Nanobody variants against the tRNA threonylcarbamoyladenosine biosynthesis protein TsaE

The target was TsaE from Bacteroidota: MLIKGDSLNDLPKVASDIIAFAEGENIWILQGEMGAGKTTLTKALGKQLGVLDTVQSPTFSIVNEYLTQNGDTVFHFDFYRIEDPEEAMAIGVDEYFYSGNLCIIEWPERIGGLIPEKFLKIEIENLEGEQRNYKLSKHG

The starting nanobody, numbered sequentially along the chain, was: QLQLVESGGGLVQAGGSLRLSCTASGSYNSIGWFRQGPGKEREFVAVIVVGIGKTYYVDSVKGRFTISRDNAKNTLYLQMNSLKSEDTAVYYCAAKVGGFDSDKYWGKGTRVTVSS

Predicted starting complex, target first:
């Protein structure tokens, strides 16, 4: 599935379309070059999912934990700075990935085979300015 | 099908304490408490995410309520201290078994009344 975003103003609609396409997939991997807008999209997804600003875990650089207004949790991973997949094992990513809660994962390639077999892939392609293509596919 | 049974509700004076219990008949991914006050929408109170073992609270109860679990008894607790009249509600245990957008299983609720 291909979604086009002309500007940042389109992010609520983009986020809504991604959530509808996901159909309850727990593992979402975000792929794109640095500066593609992975974290910006994650914020839009969180807002659409009802994430509350009052729930934060002071985890540096690897996982942030969010509570939604419905009492659900969303886990946001950024593996950009991981040098060895064993670092991800040390924080217990398998407990998060198999928790039944939503995991949104930036830089999944840094942890290789630790990504579950079943996932939603979201590929962000930079176009001119704020324009983006979002390519969605389900794996597993 | 997961069954949830709440208990421990009652009448308590403002500033008092109560402990709610919820016994579950099976496994779940997360379990927590919701409440519905008179004429209000049901609202989130507290949750435990199984596996990672972390707890989350709505701001209005932080520092006053404590959620905990006895794994051997498959029982969830809500210790409610420094109760206020606005805490008056039917308290529901709720659990989630499936993926992030799956429906919750709900208990029948237990009534808490905080008198001034």
């Amino acid at each position: 599935m291909l979604i086009k975003g002309d500007s940042l103003n389109d992010l609520p609609k983009v986020a809504s379309d991604i959530i509808a396409f996901a159909e309850g997939e727990n593992i979402w991997i975000l792929q794109g070059e640095m500066g593609a807008g992975k974290t910006t999209l994650t914020k839009a997804l969180g807002k659409q999912l009802g994430v509350l600003d009052t729930v934060q875990s002071p985890t540096f650089s690897i996982v942030n934990e969010y509570l939604t207004q419905n009492g659900d949790t969303v886990f946001h991973f950024d593996f950009y700075r991981i040098e060895d997949p064993e670092e991800a094992m040390a924080i217990g990513v398998d407990e998060y990935f198999y928790s039944g809660n939503l995991c949104i994962i930036e830089w999944p390639e840094r942890i290789g085979g630790l990504i579950p077999e079943k996932f939603l892939k979201i590929e962000i392609e930079n176009l001119e300015g704020e324009q983006r293509n979002y390519k969605l596919s389900k794996h597993g | 099908q997961l069954q949830l049974v709440e208990s421990g509700g009652g009448l308590v004076q403002a500033g008092g304490s109560l402990r709610l219990s919820c016994t579950a008949s099976g496994s779940y991914n997360s379990i927590g408490w919701f409440r519905q006050g008179p004429g209000k929408e049901r609202e989130f109170v507290a949750v435990i995410v199984v596996g990672i073992g972390k707890t989350y609270y709505v701001d209005s109860v932080k520092g006053r309520f404590t959620i905990s679990r006895d794994n051997a008894k498959n029982t969830l607790y809500l210790q409610m201290n420094s109760l206020k009249s606005e805490d008056t509600a039917v308290y529901y245990c709720a659990a989630k078994v499936g993926g992030f957008d799956s429906d919750k299983y709900w208990g029948k609720g237990t009534r808490v009344t905080v008198s001034s």

All structures and binding effects here are a model's predictions, presumably sensible but never measured.

The first step, I52F, was predicted to diminish binding sharply relative to the starting design, which remained the reference. The binder's I52 had rested against target F75, E95 and Y96, a largely aromatic patch well suited to a branched hydrocarbon side chain. With phenylalanine there, the nanobody could not be placed reliably on the target. The ring kept the hydrophobic character but may have been too big for the space.

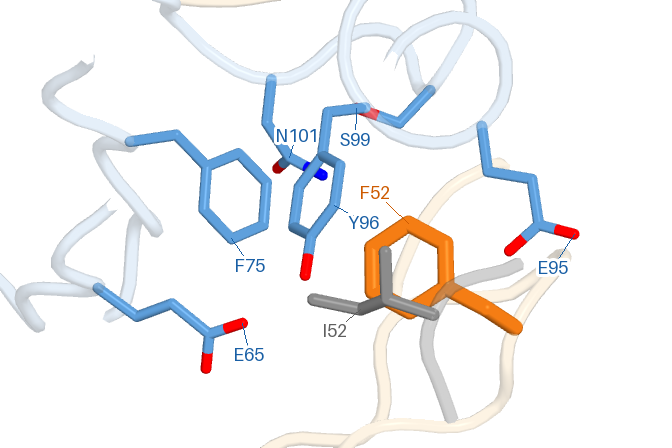
Binder edit I52F near target F75, E95 and Y96, with the old side chain in gray, the new one in orange and target residues in blue. The close-ups each come from a single predicted structure, whose polar contacts are dashed; the description keeps to bonds found in a majority of the models.

Next came F100W, and the modelled interaction got stronger. Binder F100 had sat among target G24, E25, W28, L49 and L102, with its backbone hydrogen-bonded to target N26. Tryptophan kept most of this, while adding a side-chain hydrogen bond to the backbone of target E25 and a backbone-to-backbone bond with target G100. The indole probably suited this site because it offered both a broad face for the hydrophobic residues and an NH for the neighboring loop. This variant became the reference.

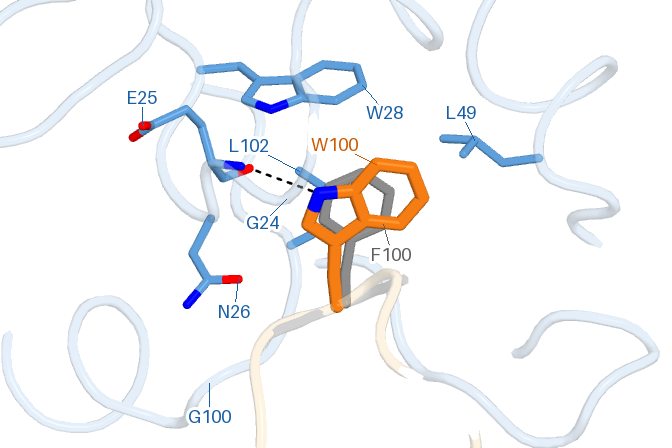
Binder edit F100W among target E25, N26, W28, L49, G100 and L102.

V97A was predicted to be harmless but no real help, and it was not kept. Neither valine nor alanine made a lasting contact with the target, so shortening the side chain apparently cost the interface nothing.

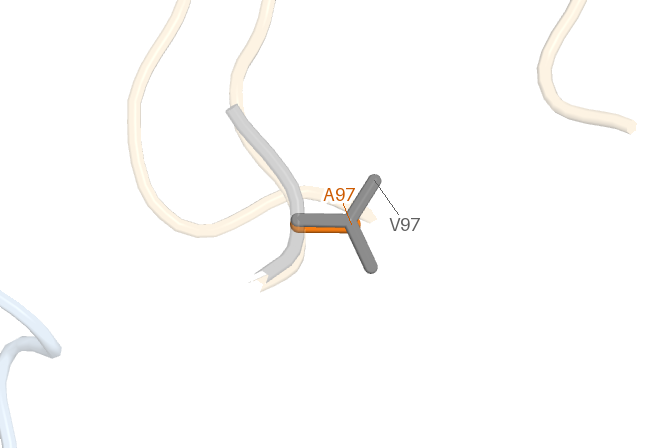
Binder edit V97A, with no target residue near enough to draw.

Making G51K and W100R together left the modelled interaction much weaker. Binder G51 had only grazed target E95, whereas lysine lay against E95, Y98 and S99. Arginine at binder position 100 kept the backbone bond to target N26 and the contact with L102, but lost the rest of tryptophan's contacts, including W28 and L49. A flexible, charged chain seemed a poor substitute for a ring there, although the paired edits could not be judged separately.

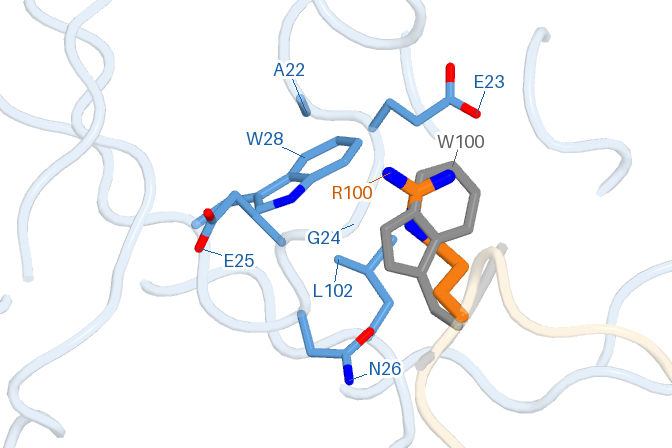
Binder edit W100R near target E25, N26, W28 and L102.

The combination of I52F and Y56I was predicted to be very harmful. In the reference, binder Y56 hydrogen-bonded to target E65 and lay against E65, L67 and T73, while I52 met the aromatic patch. The variant gave no trustworthy bound arrangement. Isoleucine could not have supplied tyrosine's hydrogen bond, but I52F had already done badly alone, so the cost of Y56I remained unknown.

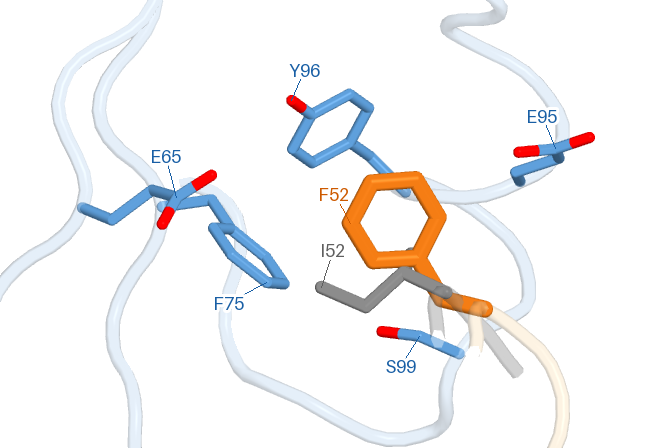
Binder edit I52F beside target E65, F75, E95 and Y96.

With N29Y, the modelled interaction got weaker. Binder N29 had brushed target S99 and G100, and the much larger tyrosine still made only glancing contact with those residues and N101. Elsewhere, binder W100 lost its backbone bond to target N26 and gained a hydrogen bond to the backbone of G24. The extra bulk may have nudged the loop carrying W100 without finding a useful surface of its own.

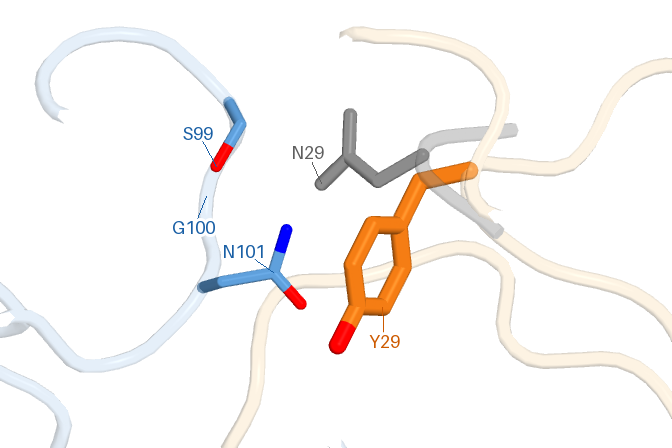
Binder edit N29Y next to target S99, G100 and N101.

G99I was predicted to diminish binding severely. The binder's glycine had made only light contact with target N26 and G100, and the isoleucine variant had no dependable placement from which to read new contacts. Glycine takes up little room and allows backbone angles that a branched residue resists. Either property could have mattered immediately beside binder W100.

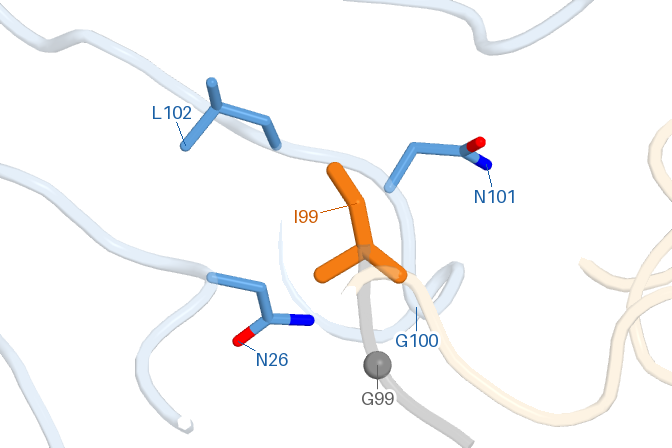
Binder edit G99I with target N26, G100, N101 and L102.

After W100L, the modelled interaction was far weaker. Tryptophan had spanned target W28, L49 and L102 and bonded to the adjacent backbone, whereas leucine left the nanobody's position uncertain. Leucine is hydrophobic too, but it is smaller and has neither a flat ring nor a side-chain donor. Greasiness alone did not appear to satisfy this site.

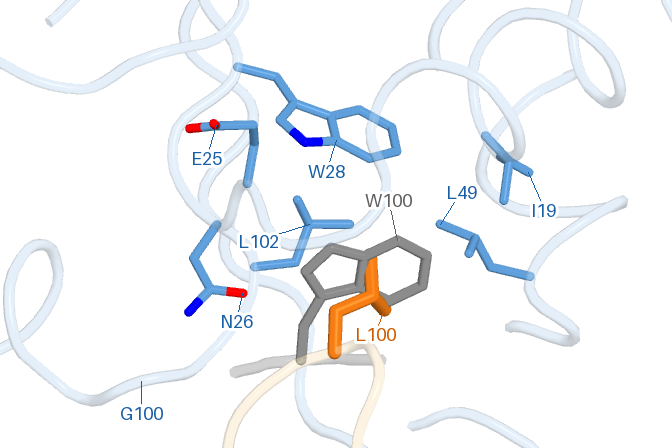
Binder edit W100L among target E25, W28, L49 and L102.

The edit K96H was predicted to be harmful. Binder K96 had formed a salt bridge with target D72, and histidine reached the same residue with a hydrogen bond instead. Because histidine is shorter and mostly uncharged at neutral pH, the likely cost was the missing positive charge opposite the carboxylate.

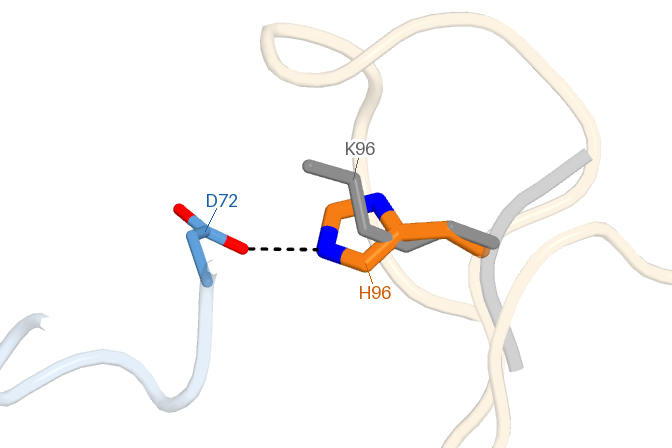
Binder edit K96H facing target D72.

G99Y made the modelled interaction much weaker. Where glycine had hardly met the target, tyrosine pressed against target D72 and L102 and formed a backbone-to-backbone bond with G100. However, binder W100 lost its packing and backbone bond with target N26 and picked up A22, E23 and E25, while binder K54 lost a hydrogen bond to target Y96. Taken with G99I, this suggested that a bulky residue at 99 disturbed the seating of the loop, even when it made contacts of its own.

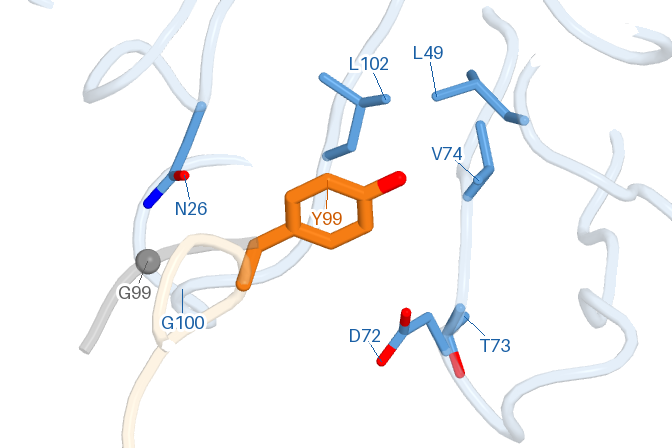
Binder edit G99Y near target N26, D72, G100 and L102.

I52Y was predicted to be strongly harmful. Isoleucine's fit against target F75, E95 and Y96 gave way to a complex that could not be modelled with confidence. Tyrosine thus behaved like phenylalanine, suggesting that an aromatic patch on a target need not have room for another ring.

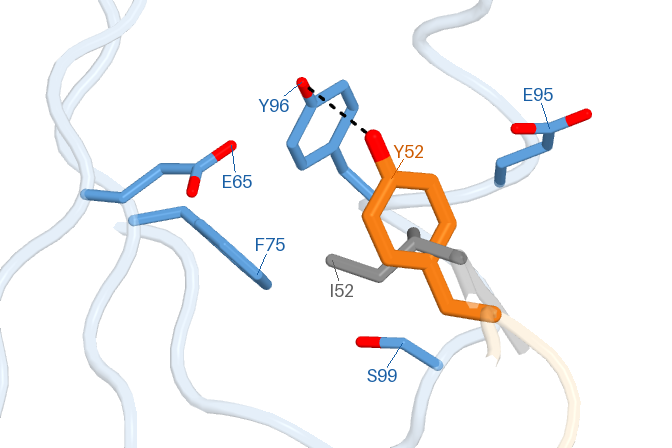
Binder edit I52Y alongside target F75, E95 and Y96.

With I52T, predicted binding diminished steeply, and no reliable arrangement replaced the one in which isoleucine met target F75, E95 and Y96. Threonine branches like isoleucine but is smaller and polar, so excess bulk could not explain every loss at this position. The patch more probably needed a particular shape together with enough nonpolar surface.

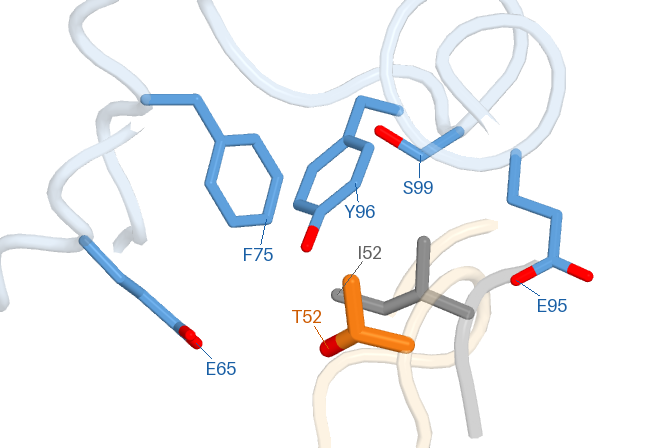
Binder edit I52T with target F75, E95, Y96 and S99.

Pairing V47L with D101R left the modelled interaction about as strong as before, and neither edit was carried forward. Binder V47 had skimmed target G71, and leucine was similarly peripheral to L67, G71 and T73. Binder D101 had touched target G24 and bonded to its backbone, while arginine did the same with I19 and E23. Binder W100 meanwhile lost its contact with target G24 and its backbone bond to N26. Gains and losses may have cancelled, and losing the N26 bond was evidently not always decisive.

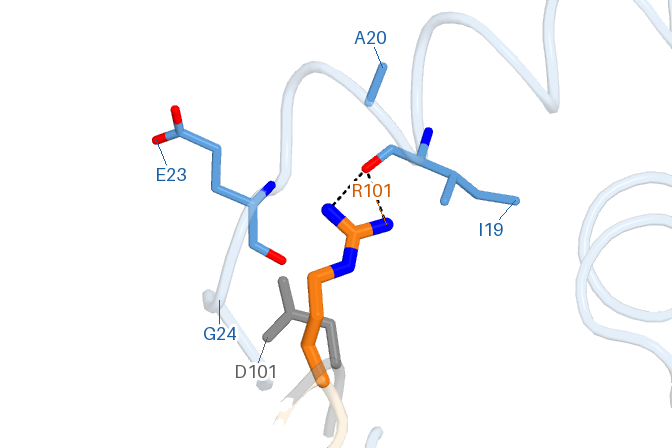
Binder edit D101R near target I19, A20, E23 and G24.

T55A and V97A together were predicted to boost binding, and both passed into the new reference. Neither binder position held a steady contact with the target before or after, so the contacts did not explain the gain. V97A alone had made little difference, which pointed to T55A or to the combination, but T55A was never tried by itself.

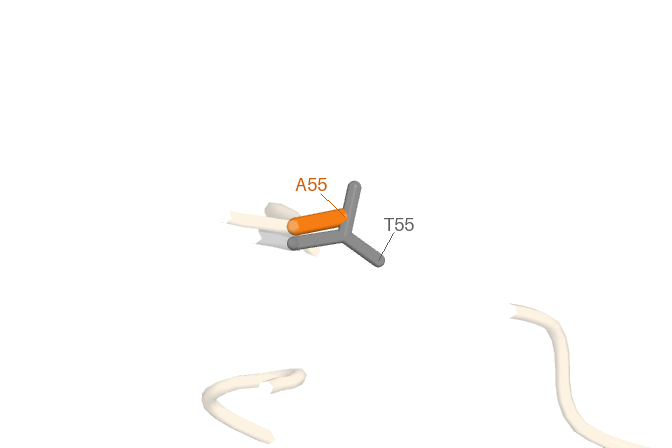
Binder edit T55A, with no target residue within drawing distance.

The step combining Y56R and W100Y left the modelled interaction far weaker. Binder Y56 had hydrogen-bonded to target E65 and leaned on E65 and T73. Arginine instead formed a salt bridge with target D53, bonded to the E65 backbone and touched L67. At binder position 100, tyrosine met target E25, W28 and L102 and kept the backbone bond to N26, but its losses included the L49 contact and the hydrogen bonds to E25 and G100. Binder V49 gained a contact with target N101. The new interactions apparently fell short of the old ones, though either edit could have been responsible.

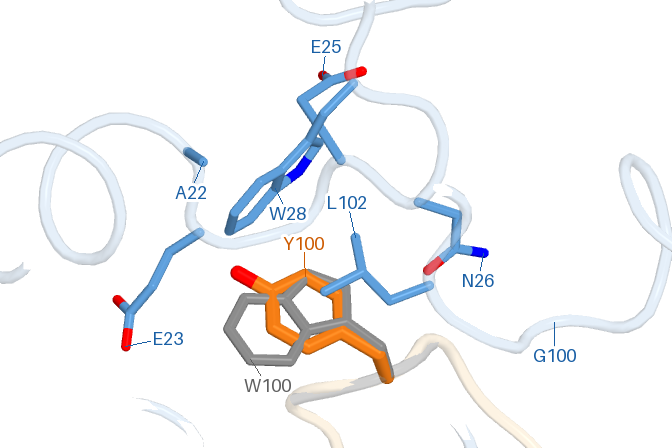
Binder edit W100Y among target E25, N26, W28, G100 and L102.

I52V with K96F was predicted to diminish binding greatly. In the reference, binder I52 lay against target F75 and Y96, and binder K96 paired with target D72. The variant could not be positioned with any certainty. Valine offered less nonpolar surface and phenylalanine could not form a salt bridge, so both were plausible causes.

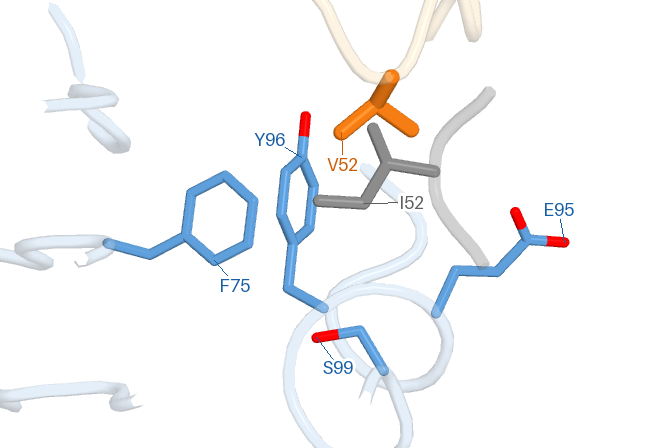
Binder edit I52V beside target F75, E95, Y96 and S99.

N29T weakened the modelled interaction. Threonine gave up asparagine's faint contact with target S99 and G100, and binder W100 lost its backbone bond to target N26, as it had with N29Y. Since a small replacement and a large one both did harm, bulk alone was an unlikely cause. Asparagine may have helped to shape the binding loops, with the lost bond being one sign of a shift.

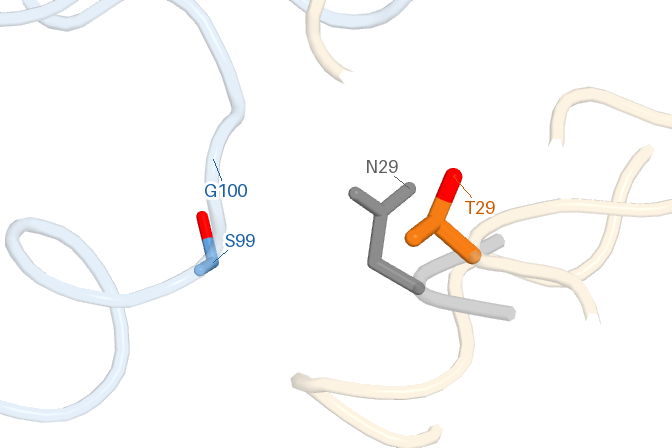
Binder edit N29T next to target S99 and G100.

S30N was predicted to be helpful, and the variant became the reference. Serine had made no persistent contact, whereas asparagine hydrogen-bonded to target N101. Its longer side chain, able to both donate and accept hydrogen bonds, probably reached a polar loop that serine could not. Binder Y56 also gained a contact with target V55.

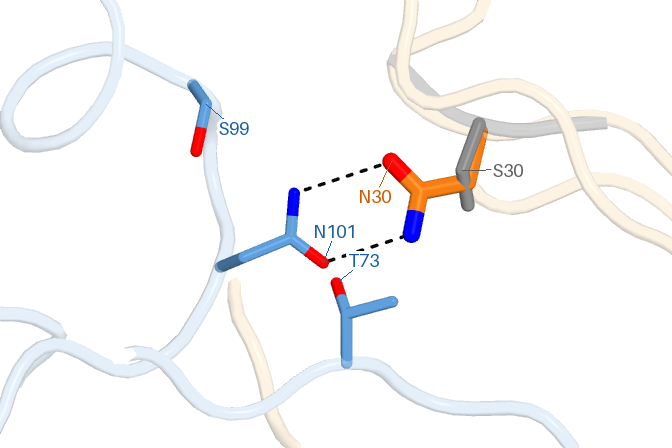
Binder edit S30N near target T73, S99 and N101.

The best design of the series carried S30N, T55A, V97A and F100W. Its modelled interaction was far stronger than that of the start, and its interface was predicted with confidence.

Its sequence was: QLQLVESGGGLVQAGGSLRLSCTASGSYNNIGWFRQGPGKEREFVAVIVVGIGKAYYVDSVKGRFTISRDNAKNTLYLQMNSLKSEDTAVYYCAAKAGGWDSDKYWGKGTRVTVSS

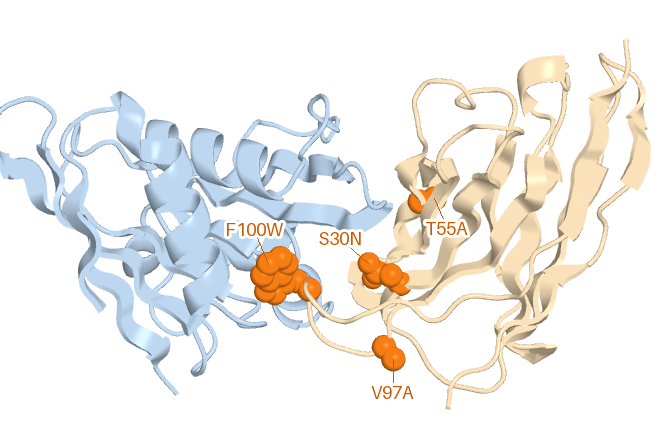
The whole final complex, with the target pale blue, the binder pale orange and the side chains that differ from the start as orange spheres.

For a binder to this face of TsaE, the predictions favored two well-fitted hydrophobic side chains. One was tryptophan at binder position 100, covering target W28, L49 and L102 while hydrogen-bonding to the surrounding backbone. Phenylalanine was less effective there, and leucine far less. The other was isoleucine at binder position 52, against target F75, E95 and Y96, where both aromatic replacements and the smaller, polar threonine did badly.

Around these, the predictions favored lysine at binder position 96 to pair with target D72, and asparagine at 30 to reach target N101. The best model also had binder K104 paired with target D72, binder K54 and Y56 engaging target E65, and binder F34, F44 and V49 lying along the target stretch from L67 to T73, although none of those was tested on its own. Alanines at binder positions 55 and 97 were favored as a pair, for no visible reason. The predictions argued against putting bulk at binder G99, replacing binder N29 or removing the charge at 96. G99 and N29 scarcely touched the target, yet every replacement tried at either was predicted to diminish binding.